A lone lysine, flanked by isoleucine and valine on a strand near the N-terminus, stands out in this site on dodecin, a small flavin-binding protein from Halobacteria.

Target sequence: MGETIKVIELVGTSTDSWEDAAQNALNDADELLENLSGIEIESQTADIEDGQIERYKTTVHVAFALQDR

Starting antibody Fv: VH: QVQLPESGPRLVKPSETLSLTCSVSGEPMSRGIIYWTWIRQHPGKGLEWIGNIFINGITQYSPSLKTRLTISIDTSKNQFYLRLNSATAADTAVYYCARDGGEDDDGQLIYEGMDVWGQGTTVTVSS VL: DIVMTQSPLSLPVTPGEPASISCRSSQSLLNFAGNSDLDWYLQKPGQSPQLLIYLASIRFSGVPDRFSGSGSGTYFTLKISRVEAEDVGVYYCMQDLKTPHTFGQGTKVEIK

A model of the two together, with the target as the first chain:
């Protein structure tokens, strides 16, 4: 039985907030992976148009446990 | 069996665009969390990571190439692409595509680094 | 960028003898889950690279158990307990913690 934890990087986007962007990335990870155990915010950026934020982008690192092989 | 043949012109003139295609066979590109990756190897030198693309279109690029580099994906053709603008002799290398992550035949996620590589294609940038 | 430094760069070996390759990173490779994002690859003559070890110490499927990886943080070792003729080629470490992902210079293992 192994306790190997793998970390992957995903980028989420949102028109509402960096927090929502992070949640969207987490939702994507949850649909594809099992045993999610943690998340780390790596960066927060945004697309700007005419002095306004058009899109929030949050890069997250998601930890998950690898299944026994 | 997953295979990743690279294709594209072997000779590129300076200032022109280096364009390569990686054709993915044996699995759809949309399964799991897989980063579709380009690596190159200069003559007599080691390996250099160029960049990758995830199925949702998000890319990561080597900073040294970022201003000239575009990686794109076409899931309907099961292919991803490398375009490097304004080629110079320093871009002469063997170019590999690779899969970073994936699933086994039973659908089990086995995220284990770059487990499948193409055979490599040599691109020479010369007048 | 995280610089990866391998030693030695050339390693002539006698079949049946052990071999050891070291890899040092300019920054810690520990991720927030406490694992080191360090992979080892082998490029045999005329072939594409192949994955040997991931997360510093886990053998990829099908890799013989004479290969072992160890280390954490900034210093890592790949060991071959008994070198076989098929083990010749160039060995690379690669960090998978931060983009751009970076390789060591390679260690050429050859039969002397």
């Amino acid at each position: 039985m192994g306790e190997t934890i793998k970390v992957i990087e995903l980028v989420g986007t949102s028109t509402d907030s960096w927090e929502d962007a992070a949640q969207n990335a987490l939702n994507d990870a949850d649909e594809l992976l099992e045993n999610l155990s943690g998340i780390e915010i790596e960066s927060q950026t945004a697309d700007i148009e005419d002095g306004q934020i058009e899109r929030y982008k949050t890069t997250v690192h998601v930890a998950f446990a690898l299944q026994d092989r | 069996q997953v295979q990743l043949p690279e294709s594209g012109p072997r000779l590129v003139k300076p200032s022109e665009t280096l364009s390569l295609t990686c054709s993915v066979s044996g699995e759809p590109m949309s399964r799991g969390i897989i980063y579709w990756t380009w690596i190159r190897q200069h003559p007599g030198k080691g390996l250099e990571w160029i960049g990758n693309i995830f199925i949702n279109g998000i890319t990561q690029y080597s900073p040294s190439l970022k201003t000239r580099l575009t990686i794109s994906i076409d899931t309907s053709k099961n292919q991803f692409y490398l375009r490097l603008n304004s080629a110079t002799a320093a871009d002469t290398a063997v170019y590999y595509c690779a899969r970073d992550g994936g699933e086994d035949d039973d659908g089990q996620l086995i995220y284990e680094g770059m487990d499948v590589w193409g055979q490599g294609t040599t691109v020479t940038v010369s007048s | 960028d995280i610089v990866m430094t391998q030693s030695p760069l050339s390693l002539p070996v006698t079949p049946g003898e052990p071999a050891s390759i070291s890899c040092r990173s300019s920054q810690s490779l520990l991720n927030f889950a406490g694992n080191s994002d360090l992979d080892w690859y082998l490029q045999k003559p005329g072939q594409s690279p192949q994955l040997l070890i991931y997360l510093a110490s886990i053998r990829f499927s099908g890799v013989p158990d004479r290969f072992s990886g160890s280390g954490s943080g900034t210093y890592f070792t790949l060991k071959i307990s008994r070198v076989e003729a098929e083990d010749v080629g160039v060995y690379y470490c690669m960090q998978d913690l931060k983009t751009p992902h970076t390789f060591g210079q390679g260690t050429k293992v050859e039969i002397k």

Every structure and outcome here was predicted computationally, and none was tested by experiment. Antibody residues are marked heavy or light and numbered sequentially along each chain. Each candidate was made from, and compared with, the working design, meaning the best one so far.

## Candidate 1

With heavy p.Ile33Ser in CDR-H1, computed binding went up. The starting antibody had no reliable placement on dodecin, whereas this one settled into a pose. The serine made no consistent target contact, so the contacts did not explain the gain. This became the working design.

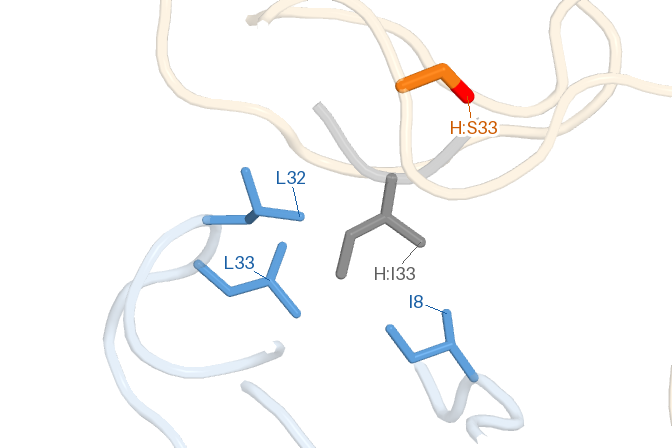
Heavy p.Ile33Ser, with the old side chain gray, the new one orange, and target Ile8, Leu32 and Leu33 blue. Throughout, dashed lines are the polar contacts of just the one model drawn; the text follows the consensus of the predictions, so the two can differ.

## Candidate 2

Heavy p.Phe54Leu in CDR-H2 sent computed binding sharply down. The phenylalanine had rested against target Leu10, and with leucine the pose became uncertain. Hydrophobicity alone was apparently insufficient without the ring's reach or flat face.

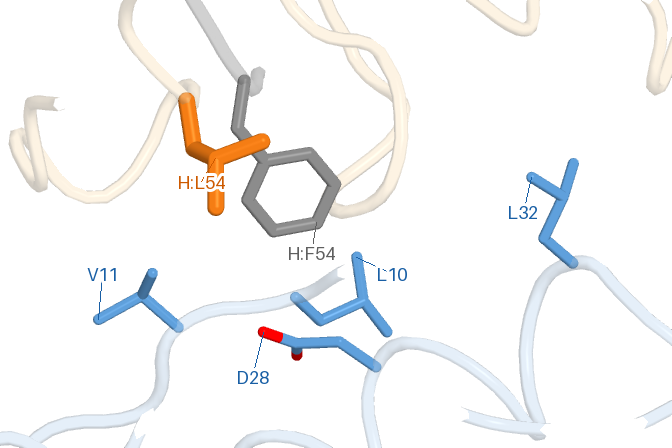
Heavy p.Phe54Leu beside target Leu10, Val11, Asp28 and Leu32.

## Candidate 3

For heavy p.Ile34Val/light p.Asn31Leu, computed binding dropped steeply. The CDR-H1 isoleucine had touched target Leu10 and Leu32, and the CDR-L1 asparagine had touched target Val7. No dependable pose remained. Either shortening the first side chain or removing the second's polar amide could have been responsible.

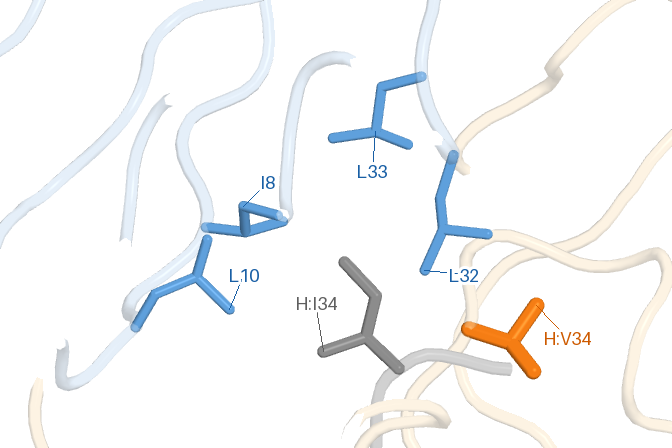
Heavy p.Ile34Val near target Ile8, Leu10, Leu32 and Leu33.

## Candidate 4

Heavy p.Asn56Ile in CDR-H2 lowered computed binding. The asparagine had hydrogen-bonded to Asp28 on the target's helix. An isoleucine side chain cannot donate that bond, which may be why the complex lost its definition.

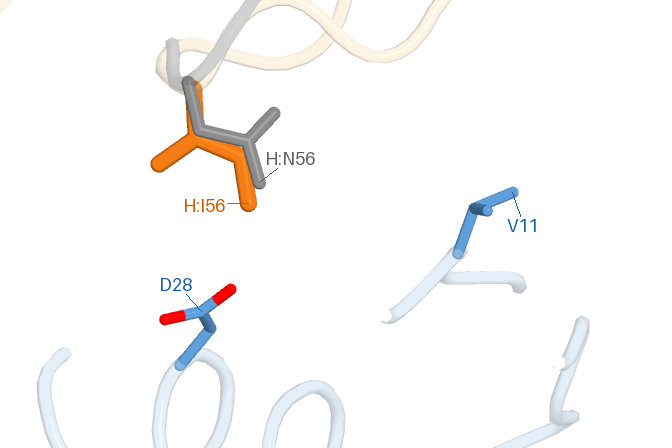
Heavy p.Asn56Ile overlaid on the earlier pose, with target Val11 and Asp28.

## Candidate 5

Light p.Leu97Phe in CDR-L3 left computed binding essentially level. Leucine had only grazed target His61, and phenylalanine found no lasting partner, so the added bulk seemed to go unused. The working design kept leucine.

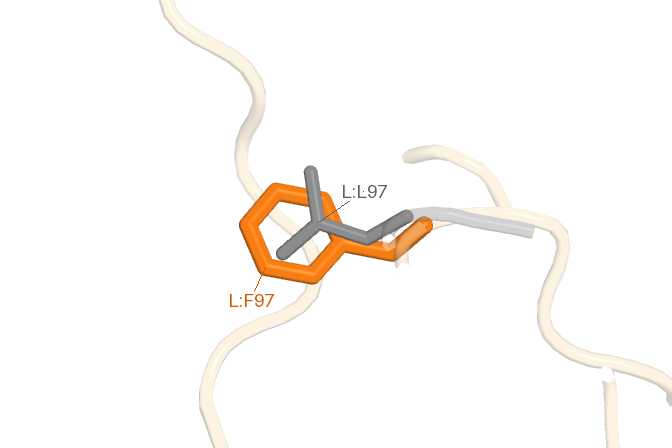
Light p.Leu97Phe, with no target residue close enough to draw.

## Candidate 6

After light p.Asp37Ile in CDR-L1, computed binding fell a long way. The aspartate had no regular target contact, so no lost contact accounted for the now unreliable pose. A branched hydrophobe may have disturbed the loop's polar surroundings.

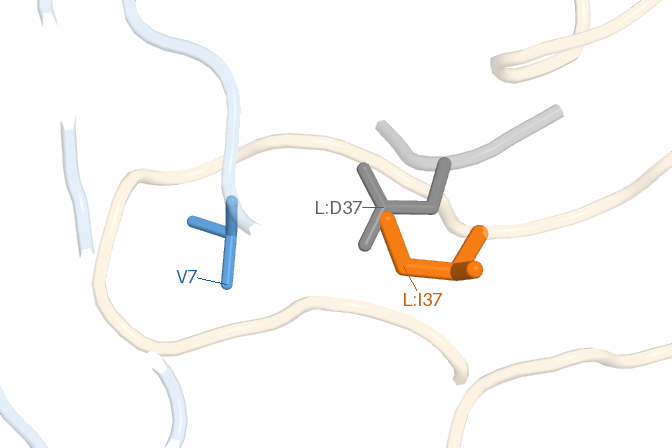
Light p.Asp37Ile near target Val7.

## Candidate 7

Heavy p.Ile58Gln/light p.Asn31Arg brought computed binding down. The CDR-H2 isoleucine had lain against target Val11 and the asparagine against target Val7; afterwards, the antibody could not be placed with confidence. Longer polar side chains may have suited these valines poorly, but neither mutation was tried alone.

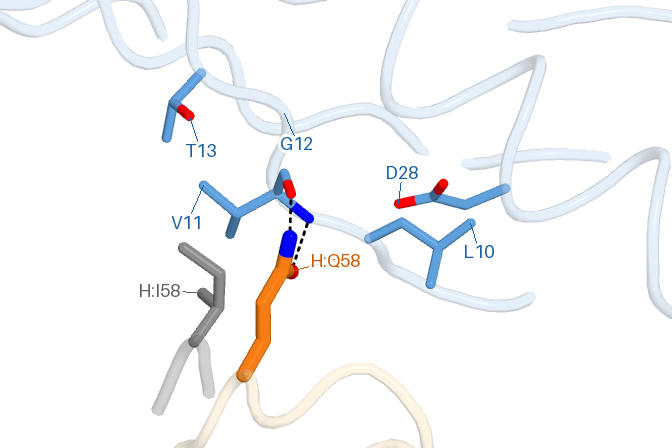
Heavy p.Ile58Gln with target Leu10, Val11, Gly12, Thr13 and Asp28.

## Candidate 8

With light p.Phe32Asn in CDR-L1, computed binding plunged. The ring had spread across the target's sheet, touching Val7, Gly38, Ile39, Glu40, His61 and Ala63. A small amide probably could not cover that surface, and no convincing pose emerged.

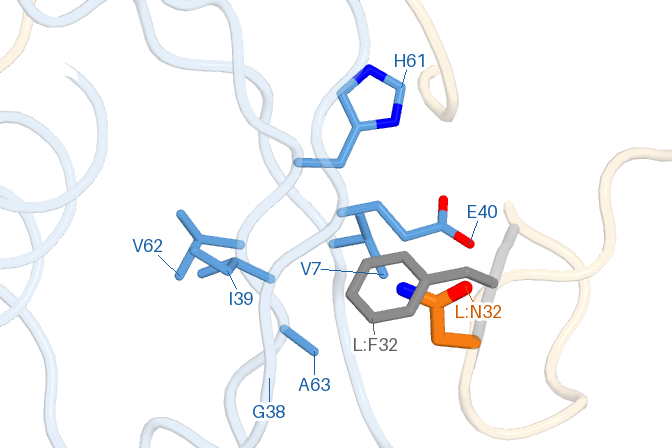
Light p.Phe32Asn against target Val7, Gly38, Ile39, Glu40, His61, Val62 and Ala63.

## Candidate 9

Heavy p.Asn56Phe drove computed binding far down. The hydrogen bond to target Asp28 gave way to an unresolved pose. Like isoleucine, phenylalanine removed a donor, and its bulk might explain the larger penalty.

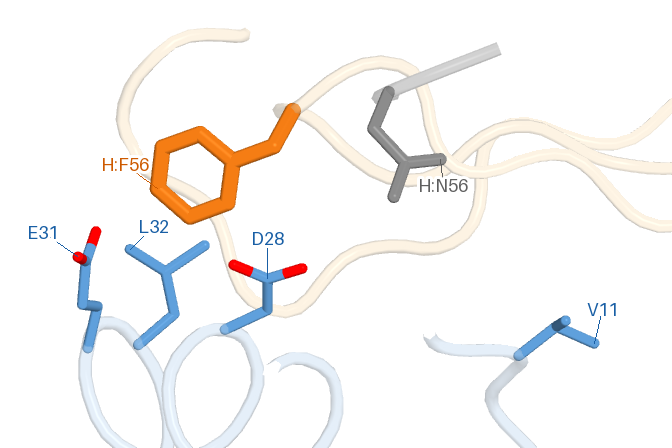
Heavy p.Asn56Phe beside target Val11, Asp28, Glu31 and Leu32.

## Candidate 10

Heavy p.Tyr35Phe/light p.Phe32Val produced a large fall in computed binding. The first mutation removed a CDR-H1 hydroxyl that had bonded to the backbone of target Glu9, and the second removed the ring covering the sheet. The pose became unreliable, and their contributions could not be separated.

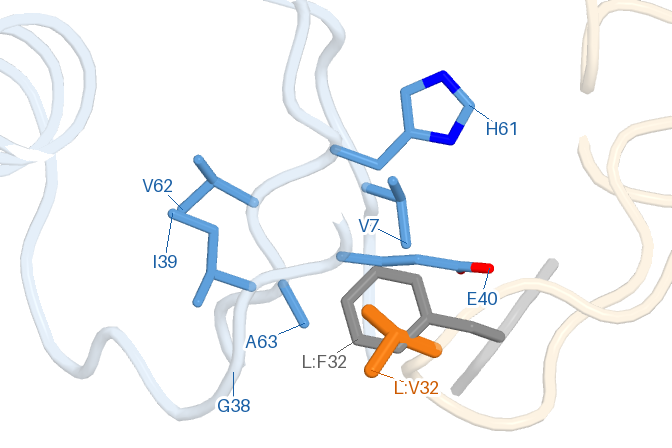
Light p.Phe32Val facing target Val7, Gly38, Ile39, Glu40, His61, Val62 and Ala63.

## Candidate 11

With heavy p.Gln60Arg in CDR-H2, computed binding went down. The glutamine's hydrogen bond to target Glu9 became a salt bridge. A charge pair is not automatically an upgrade: stripping water from arginine and restraining its long side chain may have cost more than the bridge returned.

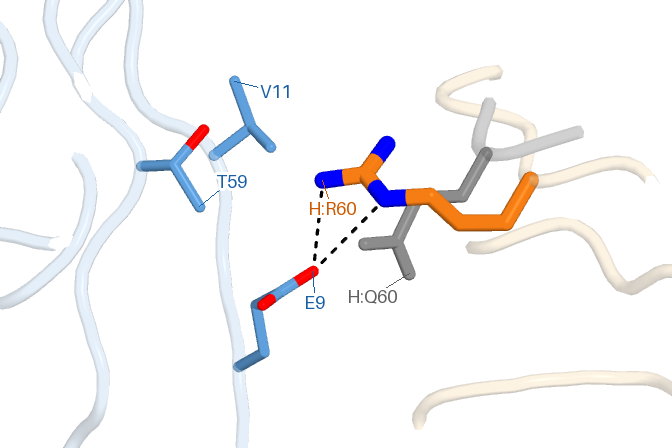
Heavy p.Gln60Arg with target Glu9, Val11 and Thr59.

## Candidate 12

Heavy p.Tyr111Glu/p.Glu112Asp in CDR-H3 raised computed binding. Previously, heavy Tyr111 had contacted target Ile8, Leu33 and Phe64, while heavy Glu112 paired with target Arg69. Now heavy Glu111 took over the Arg69 salt bridge, and heavy Asp112 formed another with target Lys6.

The pose also shifted. Heavy Ile34 moved from target Leu10 and Leu32 to Phe64, heavy Phe54 and Asn56 both reached target Leu32, and heavy Ile58 left target Val11. Satisfying both basic residues plausibly helped, though neither mutation could take sole credit. Both were carried forward.

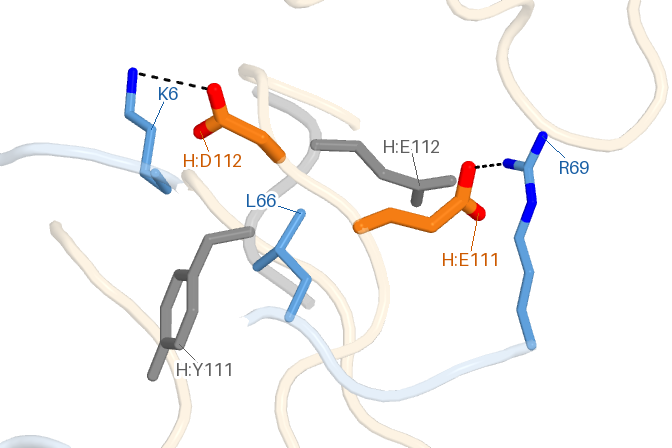
Heavy p.Tyr111Glu/p.Glu112Asp with target Lys6, Leu66 and Arg69, the old binder overlaid on the new pose.

## Candidate 13

Light p.Phe32Tyr reduced computed binding. The tyrosine hydrogen-bonded to the backbone of target Gly38 but lost the ring's contacts with target Val7, His61 and Val62. Accommodating the hydroxyl probably displaced the ring. New contacts elsewhere, including a bond from light Asn31 to the backbone of target Ile5, did not compensate.

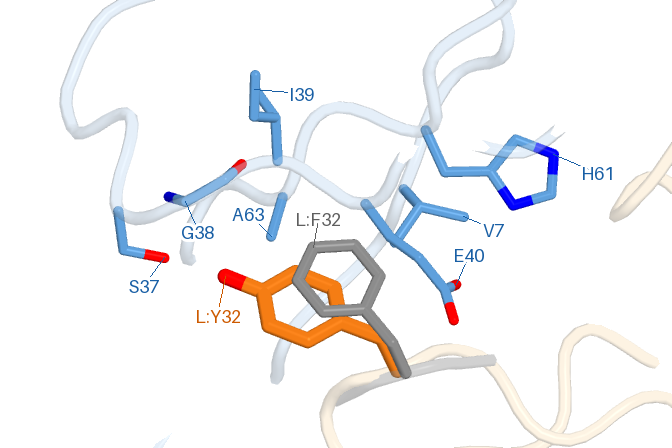
Light p.Phe32Tyr among target Val7, Ser37, Gly38, Ile39, Glu40, His61 and Ala63.

## Candidate 14

For heavy p.Tyr35Trp/p.Ile58Val, computed binding sank steeply. In the shifted pose, the tyrosine had just brushed target Ile8 and Glu9, and the isoleucine had leaned on target Asp28. The candidate lacked a trustworthy pose, perhaps through crowding by tryptophan, lost reach with valine, or both.

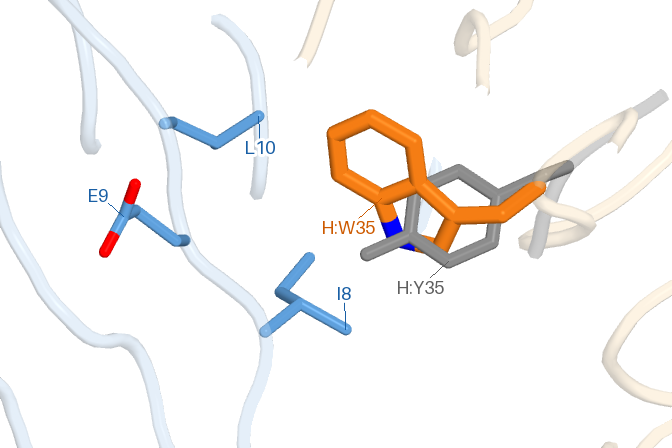
Heavy p.Tyr35Trp beside target Ile8, Glu9 and Leu10.

## Candidate 15

Light p.Asp37Asn moved computed binding up. The aspartate, by now salt-bridged to target Lys6, gave way to an amide that hydrogen-bonded to the backbone of target Val7. Heavy Ile34 also gained contact with target Ile8, and light Lys98 with target His61.

Unlike aspartate or the earlier isoleucine, asparagine has a side chain that can donate to a backbone carbonyl. The charge may have been dispensable because target Lys6 had other acidic partners. This mutation joined the working design.

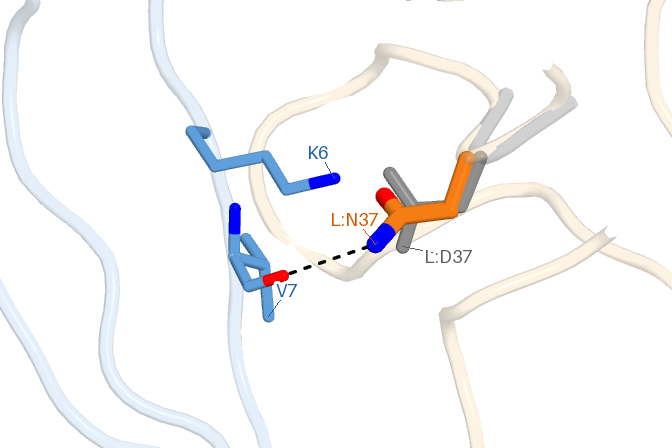
Light p.Asp37Asn with target Lys6 and Val7.

## Candidate 16

After heavy p.Leu109Pro in CDR-H3, computed binding declined. Proline preserved the contact with target Phe64 and the main-chain hydrogen bond with target Gln67, but no longer reached target Leu66. Heavy Ile34 also lost target Ile8. Thinner hydrophobic packing probably outweighed new contacts with target Thr4 and Glu34.

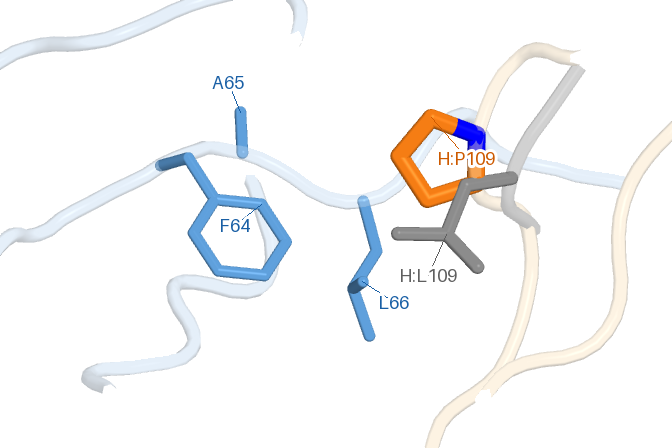
Heavy p.Leu109Pro against target Phe64, Ala65 and Leu66.

## Candidate 17

The framework mutation light p.Tyr54Glu cut computed binding severely. Tyrosine had only skimmed target Leu66; glutamate made a salt bridge with target Arg69, while heavy Leu109 came away from target Leu66. The ring may have supported CDR-H3, and another acid perhaps offered little to an arginine that already had a partner.

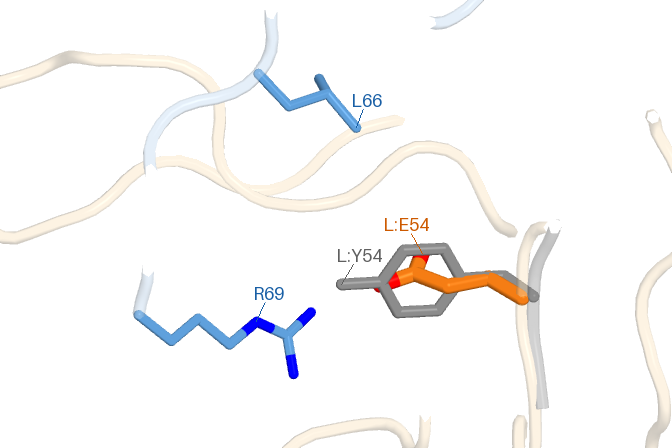
Light p.Tyr54Glu near target Leu66 and Arg69.

## Candidate 18

With heavy p.Asp112Asn, computed binding went far down. The salt bridge to target Lys6 disappeared, and asparagine held no persistent contact. Heavy Phe54 also lost target Ile8, and heavy Leu109 lost target Phe64 and Leu66, although heavy Ile34 gained target Leu33. The same substitution had helped at light position 37, but here the charge seemed to anchor the loop and its neighboring packing.

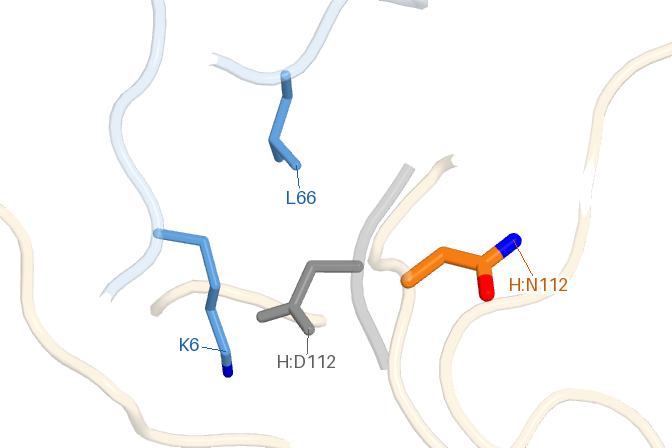
Heavy p.Asp112Asn with target Lys6 and Leu66.

## The resulting design

Candidate 15 was the best overall, with computed binding far above the start and a confidently predicted interface. It carried heavy p.Ile33Ser/p.Tyr111Glu/p.Glu112Asp and light p.Asp37Asn.

Final sequence: VH: QVQLPESGPRLVKPSETLSLTCSVSGEPMSRGSIYWTWIRQHPGKGLEWIGNIFINGITQYSPSLKTRLTISIDTSKNQFYLRLNSATAADTAVYYCARDGGEDDDGQLIEDGMDVWGQGTTVTVSS VL: DIVMTQSPLSLPVTPGEPASISCRSSQSLLNFAGNSNLDWYLQKPGQSPQLLIYLASIRFSGVPDRFSGSGSGTYFTLKISRVEAEDVGVYYCMQDLKTPHTFGQGTKVEIK

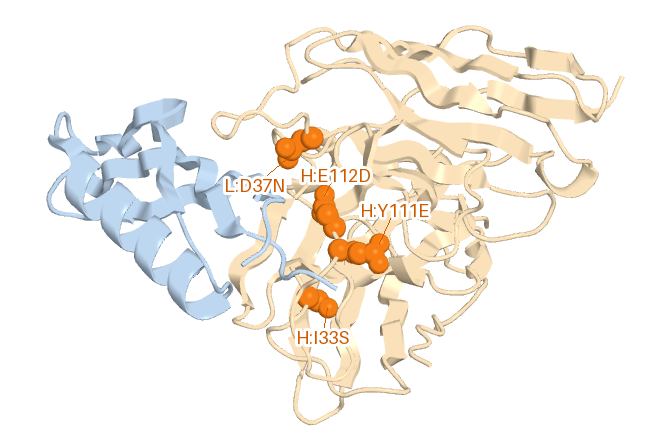
The whole final complex, with dodecin pale blue, the antibody pale orange and the mutated side chains as orange spheres.

The predictions favored acids at heavy positions 111 and 112, facing target Arg69 and Lys6, with the clearest evidence for heavy Asp112. They also favored closely fitted hydrophobes: light Phe32 across the sheet, heavy Phe54 against target Ile8, Leu10 and Leu32, and heavy Leu109 against target Phe64 and Leu66. Neutral amides did best at light position 37 and heavy position 60, where they bonded to the target's backbone. Serine was preferred to isoleucine at heavy position 33, and asparagine to hydrophobes at heavy position 56, though the latter was tested only before the pose shifted.

The same predictions argued against shrinking those hydrophobes, adding a hydroxyl to light Phe32, neutralizing heavy Asp112, or trading heavy Gln60 or light Tyr54 for an extra salt bridge.